The binder covers a patch of a bacterial four helix bundle protein where two loops lie beside the helices. The helices offer hydrophobic side chains, while the loops offer polar groups, positive charge and exposed backbone.

Target sequence: MVNINRKSRSFRDLDVWRKSIDLVKEIYQITGKFPPSEIYGLTNQIRRAAVSIPSNIAEGQGRNSAKEFRQFLGIALGSVAEIETQLIIAQEIGYLSNEKFDFLIISLDTIRKMIKSLAKALK

Starting binder sequence: SEEESEELYEEKREEVIEEAREEGLDQDEIDFYAALLKIDYIQNGGNQEVFVEYKELIIEEIRELAAQ

Backbone model:
Amino acid sequence: MVNINRKSRSFRDLDVWRKSIDLVKEIYQITGKFPPSEIYGLTNQIRRAAVSIPSNIAEGQGRNSAKEFRQFLGIALGSVAEIETQLIIAQEIGYLSNEKFDFLIISLDTIRKMIKSLAKALK
Amino acid sequence: SEEESEELYEEKREEVIEEAREEGLDQDEIDFYAALLKIDYIQNGGNQEVFVEYKELIIEEIRELAAQ
């Protein structure tokens, strides 16, 4: 039975938001295995970029403006590109196995496509 | 059926757009709410009961904005 007690819309109802939260959790788990020397370097940088994705989706959705939502989605897309670059770096310097890299890239590509689809719906 | 769900979606989408225009929302606000309806429809696989419930929430929000 559909939840008839839903009283207002929420960014939590967006699949892209939910998927981006899942990515954040995976990023934290994987970067937790990076060398401790990176805790204020690459580890911190990737985690900040990952958190930025759901944060900007939520903020944009709350603005009630197609133009503003598209702007926040653009910021989220920038964070996707940043994470991709940082994952490539982690793989190249040996912090991230090819298997974990491939898994994260697939997740990131899914989120990129979902953000673009949402942005297209706002045009 | 899928055809029935798409017809319902188009009917409810036009209903929301008309309500937004009647309440004086600008095109940017109209585009926002229309996009929300489209995304909800896609996410829930065209489930008619979920979509109608969501449409009612959107209509209520539009009316509340106009009352402010």
């Amino acid at each position: 039975m559909v939840n008839i007690n839903r009283k207002s819309r929420s960014f939590r109802d967006l699949d892209v938001w939910r998927k981006s939260i899942d990515l954040v959790k995976e990023i934290y788990q994987i970067t937790g295995k990076f060398p401790p020397s990176e805790i204020y370097g690459l580890t911190n940088q990737i985690r900040r970029a990952a958190v930025s994705i759901p944060s900007n989706i939520a903020e944009g959705q709350g603005r009630n403006s197609a133009k503003e939502f598209r702007q926040f989605l653009g910021i989220a897309l920038g964070s996707v590109a940043e994470i991709e670059t940082q994952l490539i770096i982690a793989q190249e310097i040996g912090y991230l196995s090819n298997e974990k890299f491939d898994f994260l890239i697939i997740s990131l590509d899914t989120i990129r496509k979902m953000i673009k689809s949402l942005a297209k719906a706002l045009k | 059926s899928e055809e029935e769900s798409e017809e319902l979606y188009e009917e409810k989408r036009e209903e929301v757009i008309e309500e937004a225009r009647e309440e004086g929302l600008d095109q940017d606000e109209i585009d926002f709410y229309a996009a929300l309806l489209k995304i909800d429809y896609i996410q829930n696989g065209g489930n008619q009961e979920v979509f109608v419930e969501y449409k009612e929430l959107i209509i209520e929000e539009i009316r509340e904005l106009a009352a402010q």

Every structure and binding outcome here comes from computation, and none is measured.

The starting binder meets the target mainly through its second helix. Along it, binder Asp28 and Phe32 sit against the target's loop around Ser65, binder Ala35 and Ile39 rest near target Ala121, and binder Gln43 reaches target Asp13 and Asp15. Binder Leu36 touches target Arg9, which also pairs with Glu61 of the binder's third helix. Each trial changes the best design so far, called the template, and is judged against it.

## Trial 1: Q43N, V50L, E53Q

We look first at Q43N, V50L and E53Q, and the predicted call is much weaker binding. In the template, binder Gln43 hydrogen bonds to the backbone of target Asp13 and Asp15, while binder Val50 and Glu53 make little or no contact. Asparagine keeps the amide but is one carbon shorter, so it may fall short of that backbone. The variant has no reliable placement on the target, so this is an inference, and the other changes may contribute.

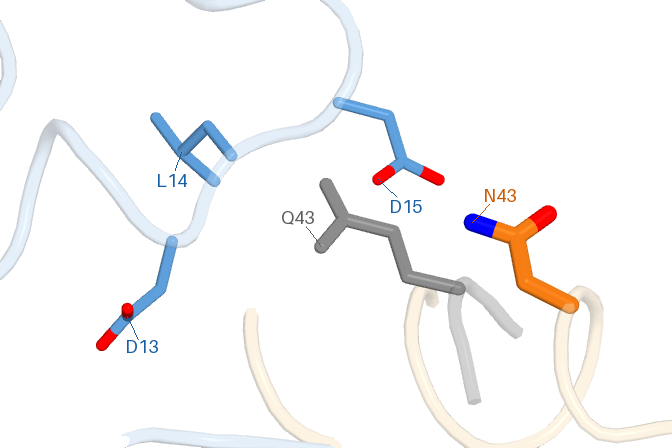
Q43N beside target Asp13, Leu14 and Asp15, with the old side chain gray, the new one orange and target residues blue. Dashes in these pictures mark polar contacts in a single prediction; the description keeps to bonds found in a majority of the models.

## Trial 2: L36Q

The L36Q variant loses a great deal of predicted affinity. Binder Leu36 lies against target Arg9 in the middle of the interface, and with glutamine there, no dependable complex emerges. Arginine has a hydrocarbon stem beneath its charged tip, so a nonpolar neighbour may suit it better than an amide that needs hydrogen bond partners.

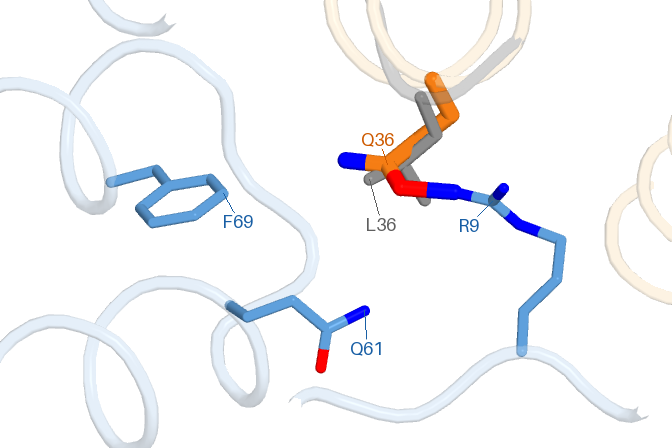
L36Q with target Arg9, Gln61 and Phe69.

## Trial 3: D31E, Y33Q, E61D

What D31E, Y33Q and E61D do together is sharply reduce predicted binding. Binder Asp31 and Tyr33 only graze the target, whereas binder Glu61 forms a salt bridge with target Arg9. The shorter aspartate may struggle to reach that partner, but the variant's position is too uncertain to tell.

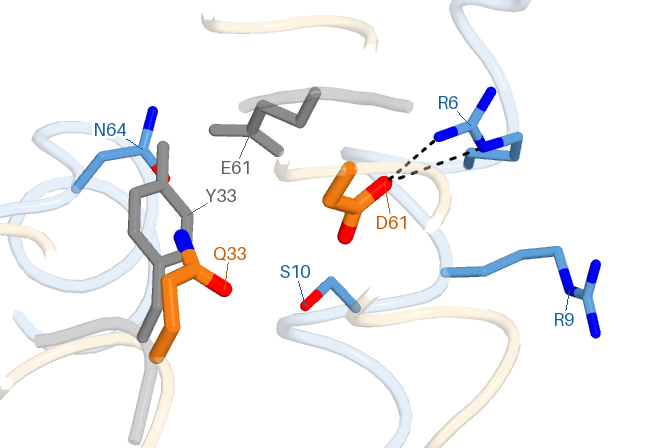
E61D and Y33Q with target Arg6, Arg9, Ser10 and Asn64.

## Trial 4: D28E, F32Y, A35V

Against the template, D28E with F32Y and A35V likely loses on predicted binding, by a wide margin. Binder Asp28 hydrogen bonds to target Ser65, binder Phe32 nestles between that loop and target Phe69, and binder Ala35 meets target Ala121 and Leu122. All three replacements are larger, so crowding could explain why the variant finds no convincing fit.

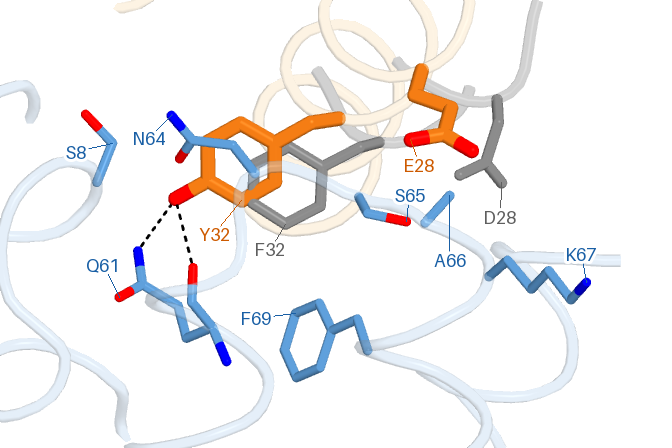
F32Y and D28E with target Asn64, Ser65, Ala66, Lys67 and Phe69.

## Trial 5: D28W, D31I, L57Y

Next come D28W, D31I and L57Y, and the prediction is a steep drop in binding. Tryptophan cannot reproduce the hydrogen bonds that binder Asp28's carboxylate accepts from the target. Binder Asp31's light contact and binder Leu57's packing against target Ser8 are also at stake, and without a trustworthy complex the effects cannot be separated.

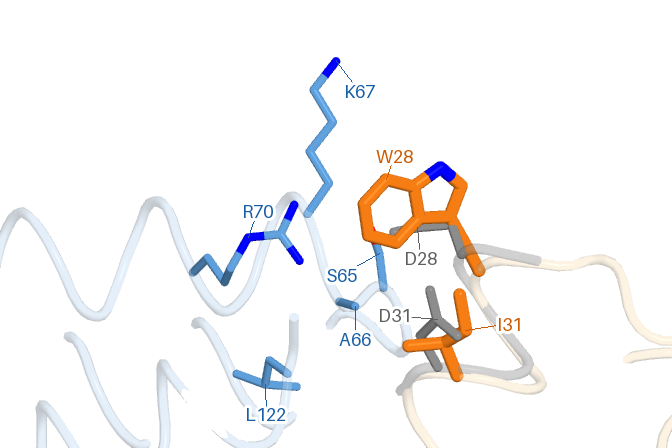
D28W and D31I, laid onto the template's pose, with target Ser65, Ala66, Lys67, Arg70 and Leu122.

## Trial 6: D28E

The D28E variant is predicted to lose much of its affinity. Binder Asp28 hydrogen bonds to target Ser65 and the backbone of target Ala66 and Lys67. Glutamate keeps the charge and adds just one methylene, yet the binder no longer docks convincingly. Hydrogen bonds are sensitive to distance and angle, which suggests that this site needs its carboxylate precisely placed.

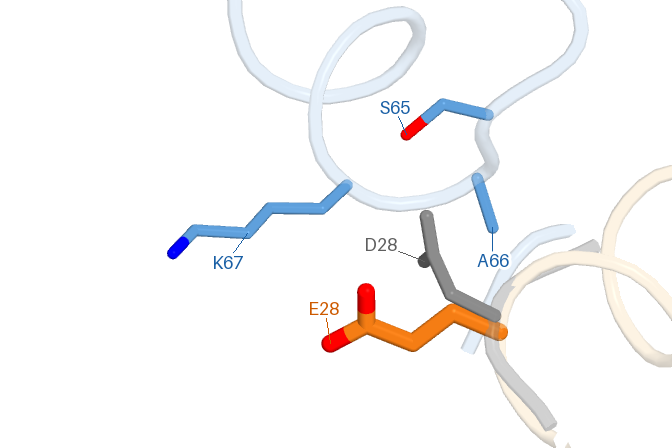
D28E, laid onto the template's pose, with target Ser65, Ala66 and Lys67.

## Trial 7: F32V, Y33F, I58M

What F32V, Y33F and I58M do, basically, is cut computed binding severely. Binder Phe32 spreads across target Arg9, Asn64, Ser65, Ala66 and Phe69, while binder Tyr33 and Ile58 have little or no contact. Valine is too small to cover that surface and is less comfortable in a helix. That makes it the main suspect, though the variant's contacts are unresolved.

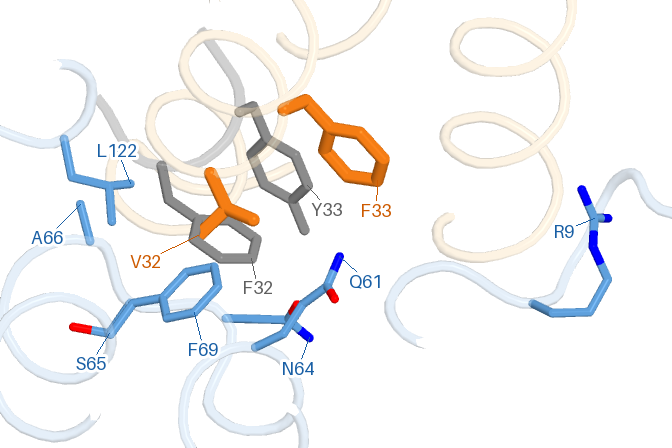
F32V and Y33F with target Arg9, Asn64, Ser65, Ala66 and Phe69.

## Trial 8: F32M, A35G, L36V

Set against the template, F32M with A35G and L36V is expected to lose heavily on binding. The binder gives up the ring of Phe32, the methyl of Ala35 and part of Leu36's reach toward target Arg9. No clear binding mode remains, perhaps because so much packing surface goes at once.

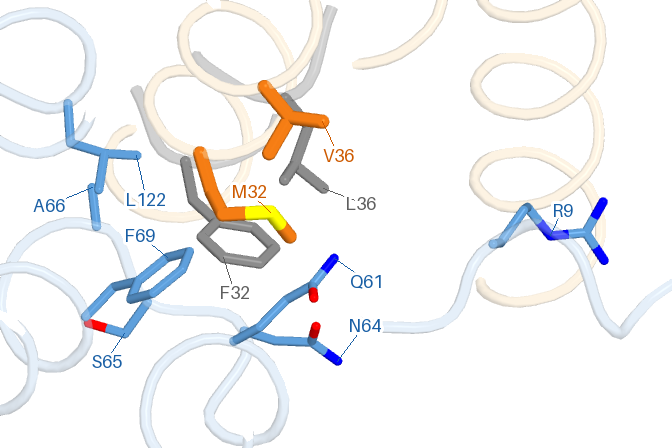
F32M and L36V with target Arg9, Gln61, Asn64, Phe69 and Leu122.

## Trial 9: E29Q, A35G, L57E

For E29Q, A35G and L57E, the predicted call is enhanced binding. Binder Gln29 brushes target Asn64 as the glutamate did, and binder Glu57 rests on target Ser8 as the leucine did. Binder Gly35 has less contact with target Ala121 and Leu122 than alanine had. These contacts do not explain the gain. All three changes enter the template, including A35G, which was part of a losing combination in trial 8.

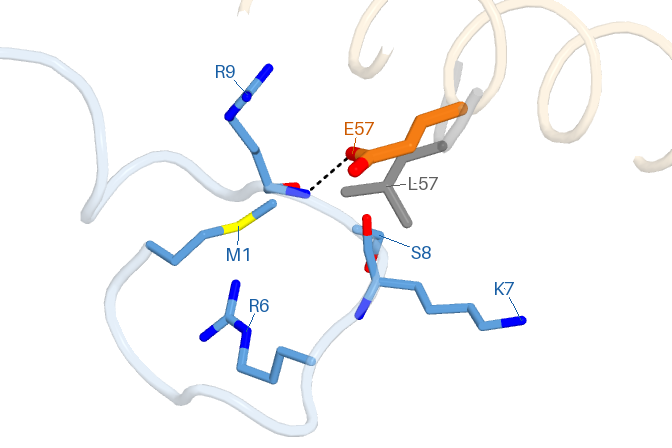
L57E with target Met1, Arg6, Lys7, Ser8 and Arg9.

## Trial 10: Q29S, F32D, Q43M

The variant carrying Q29S, F32D and Q43M suffers a large loss of modelled affinity. Aspartate puts a charge where binder Phe32 meets target Phe69, and methionine lacks the amide with which binder Gln43 bonds to target Asp13 and Asp15. Either could account for the absence of a reliable complex, while the lightly engaged binder Gln29 seems less likely to matter.

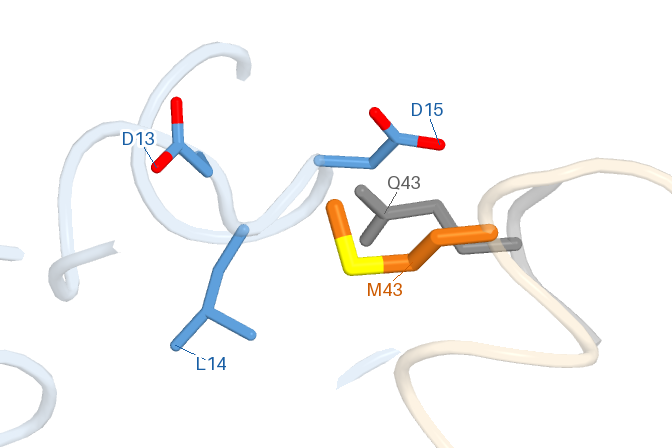
Q43M, laid onto the template's pose, with target Asp13, Leu14 and Asp15.

## Trial 11: D31I, Y54K, E57L

What D31I, Y54K and E57L do is boost predicted binding. Where binder Asp31 only skimmed the surface, Ile31 sits against target Ala66, Leu122 and Lys123, a good match for their nonpolar parts. Binder position 54 trades tyrosine's packing against target Arg9 for a lysine salt bridge to target Asp13. The restored binder Leu57 touches target Lys7 as well as Ser8.

A backbone hydrogen bond between binder Asp28 and target Ala66 disappears, but the gains apparently outweigh it. All three changes are carried forward, and none can be credited alone.

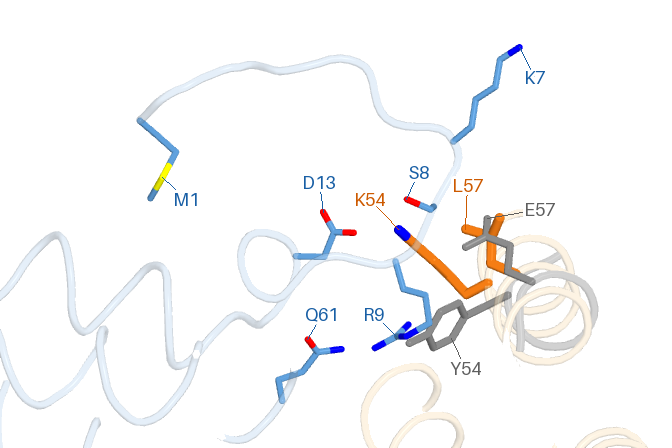
E57L and Y54K with target Lys7, Ser8, Arg9 and Asp13.

## Trial 12: D28A

Against the new template, D28A likely loses, with far weaker predicted binding. Alanine removes the binder carboxylate that engages target Ser65 and the adjoining backbone, and the variant cannot be placed with confidence. Since the longer glutamate also fares poorly, both aspartate's chemistry and its length seem to matter.

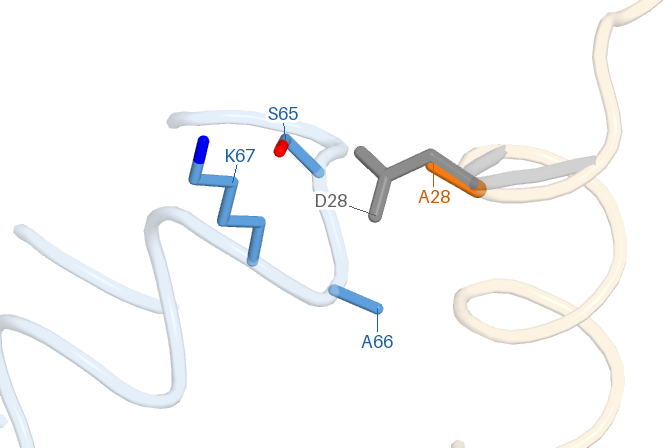
D28A, laid onto the template's pose, with target Ser65, Ala66 and Lys67.

## Trial 13: F32L, D40E, L57E

Turning to F32L, D40E and L57E, the computed verdict is greatly reduced binding. Leucine is hydrophobic but lacks the flat face of binder Phe32, and lengthening binder Asp40 may disturb its salt bridge with target Arg9. Binder Glu57 was tolerated in an earlier template, so suspicion falls mainly on the other two, though there is no firm structure to check.

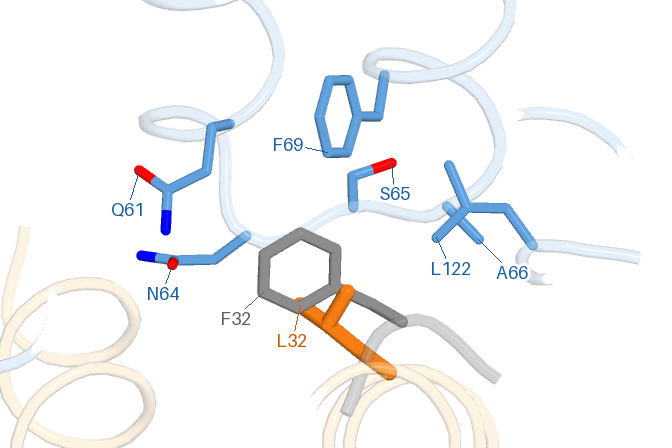
F32L, laid onto the template's pose, with target Asn64, Ser65, Ala66 and Phe69.

## Trial 14: F32T, L57N, I58Q

The F32T, L57N and I58Q variant loses predicted affinity dramatically. In the template, binder Phe32 covers the target's Ser65 loop, binder Leu57 lies along target Lys7 and Ser8, and binder Ile58 touches target Arg9. Making all three polar probably reduces the benefit of burying them, and no well-defined complex results.

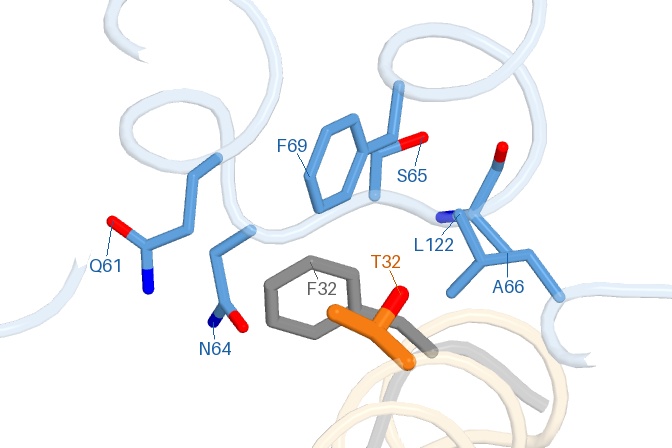
F32T with target Gln61, Asn64, Ser65, Ala66, Phe69 and Leu122.

## Trial 15: Q43I, I58V, E61L

The effect of Q43I, I58V and E61L is to weaken modelled binding greatly. Isoleucine cannot make binder Gln43's hydrogen bonds to the target backbone. Beside target Arg9, valine trims binder Ile58 and leucine removes the charge of binder Glu61, which makes only glancing contact in this template. The docking is uncertain, but lost polar pairing is a plausible cause.

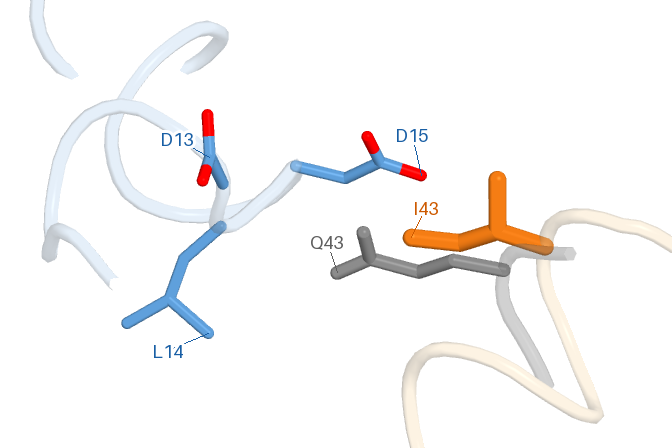
Q43I, laid onto the template's pose, with target Asp13, Leu14 and Asp15.

## Trial 16: L36M

Against the template, L36M likely wins on predicted binding. Binder Leu36 packed against target Arg9 alone, whereas Met36 also reaches target Phe69 and Leu122. Binder Glu61 regains its salt bridge with target Arg9 too. Methionine's long, flexible chain seems to fill space that branched leucine cannot. Glutamine has similar reach but lost in trial 2, so nonpolar character probably matters as well. L36M joins the template.

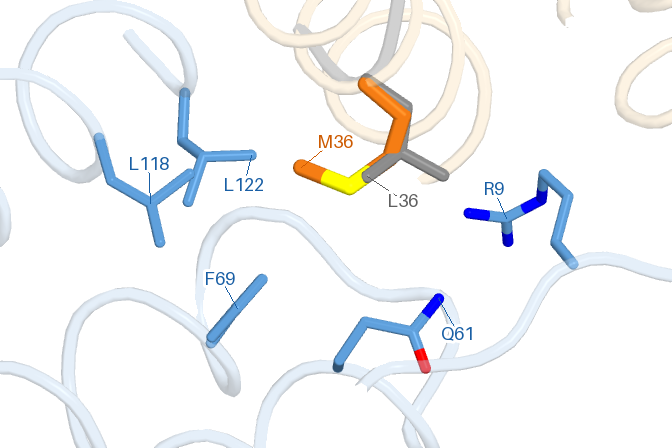
L36M with target Arg9, Gln61, Phe69, Leu118 and Leu122.

## Trial 17: F32D

The F32D variant is expected to have far lower affinity. Binder Phe32 contacts target Gln61, Asn64, Ser65, Ala66 and Phe69, and with aspartate no credible fit is found. This single change isolates the position. A small, charged group would leave the site underfilled and be costly to strip of water.

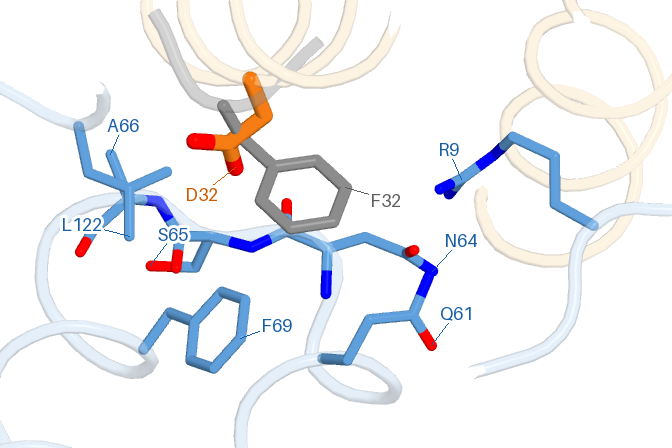
F32D, laid onto the template's pose, with target Gln61, Asn64, Ser65, Ala66 and Phe69.

## Trial 18: F32V, Y33E, M36G

What F32V, Y33E and M36G do is reduce predicted binding drastically. Shrinking binder Phe32 and Met36 takes away two neighbours of target Phe69, and glutamate replaces binder Tyr33, which now hydrogen bonds to target Asn64. The variant has no settled position, plausibly because the centre of the interface is hollowed out.

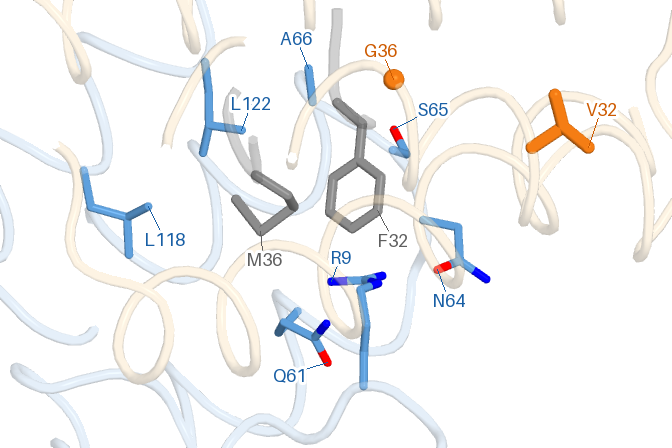
F32V and M36G, laid onto the template's pose, with target Arg9, Asn64, Ala66, Leu118 and Leu122.

## What the target wants

The best design is that of trial 16, which is predicted to bind far better than the start and differs from it by E29Q, D31I, A35G, L36M and Y54K.

Final binder sequence: SEEESEELYEEKREEVIEEAREEGLDQDQIIFYAGMLKIDYIQNGGNQEVFVEKKELIIEEIRELAAQ

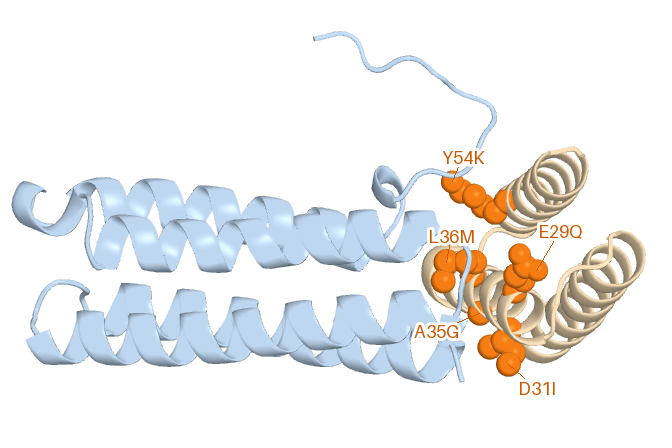
The whole final complex, with the target pale blue, the binder pale orange and side chains that differ from the start as orange spheres.

The predictions favor a hydrophobic centre on the binder's second helix. This means phenylalanine at 32 against target Phe69 and the nearby loop, methionine at 36 spanning target Arg9, Phe69 and Leu122, and isoleucines at 31 and 39 against the target's last helix. Binder Ile39 is never varied, so its case rests on contacts alone.

They also favor a polar anchor at each end of that centre, with binder Asp28 and Gln43 both bonding to target backbone. On the third helix, binder Lys54 and Glu61 complement the charges of target Asp13 and Arg9, while binder Leu57 and Ile58 lie against the same arginine.

The evidence is firmest at binder positions 28, 32 and 36, where single changes are tested. The predictions argue against lengthening or removing the carboxylate at 28, putting aspartate in place of the ring at 32, or making 36 polar. Every combination that replaces binder Phe32 or Gln43 also loses, so even conservative-looking swaps there deserve caution.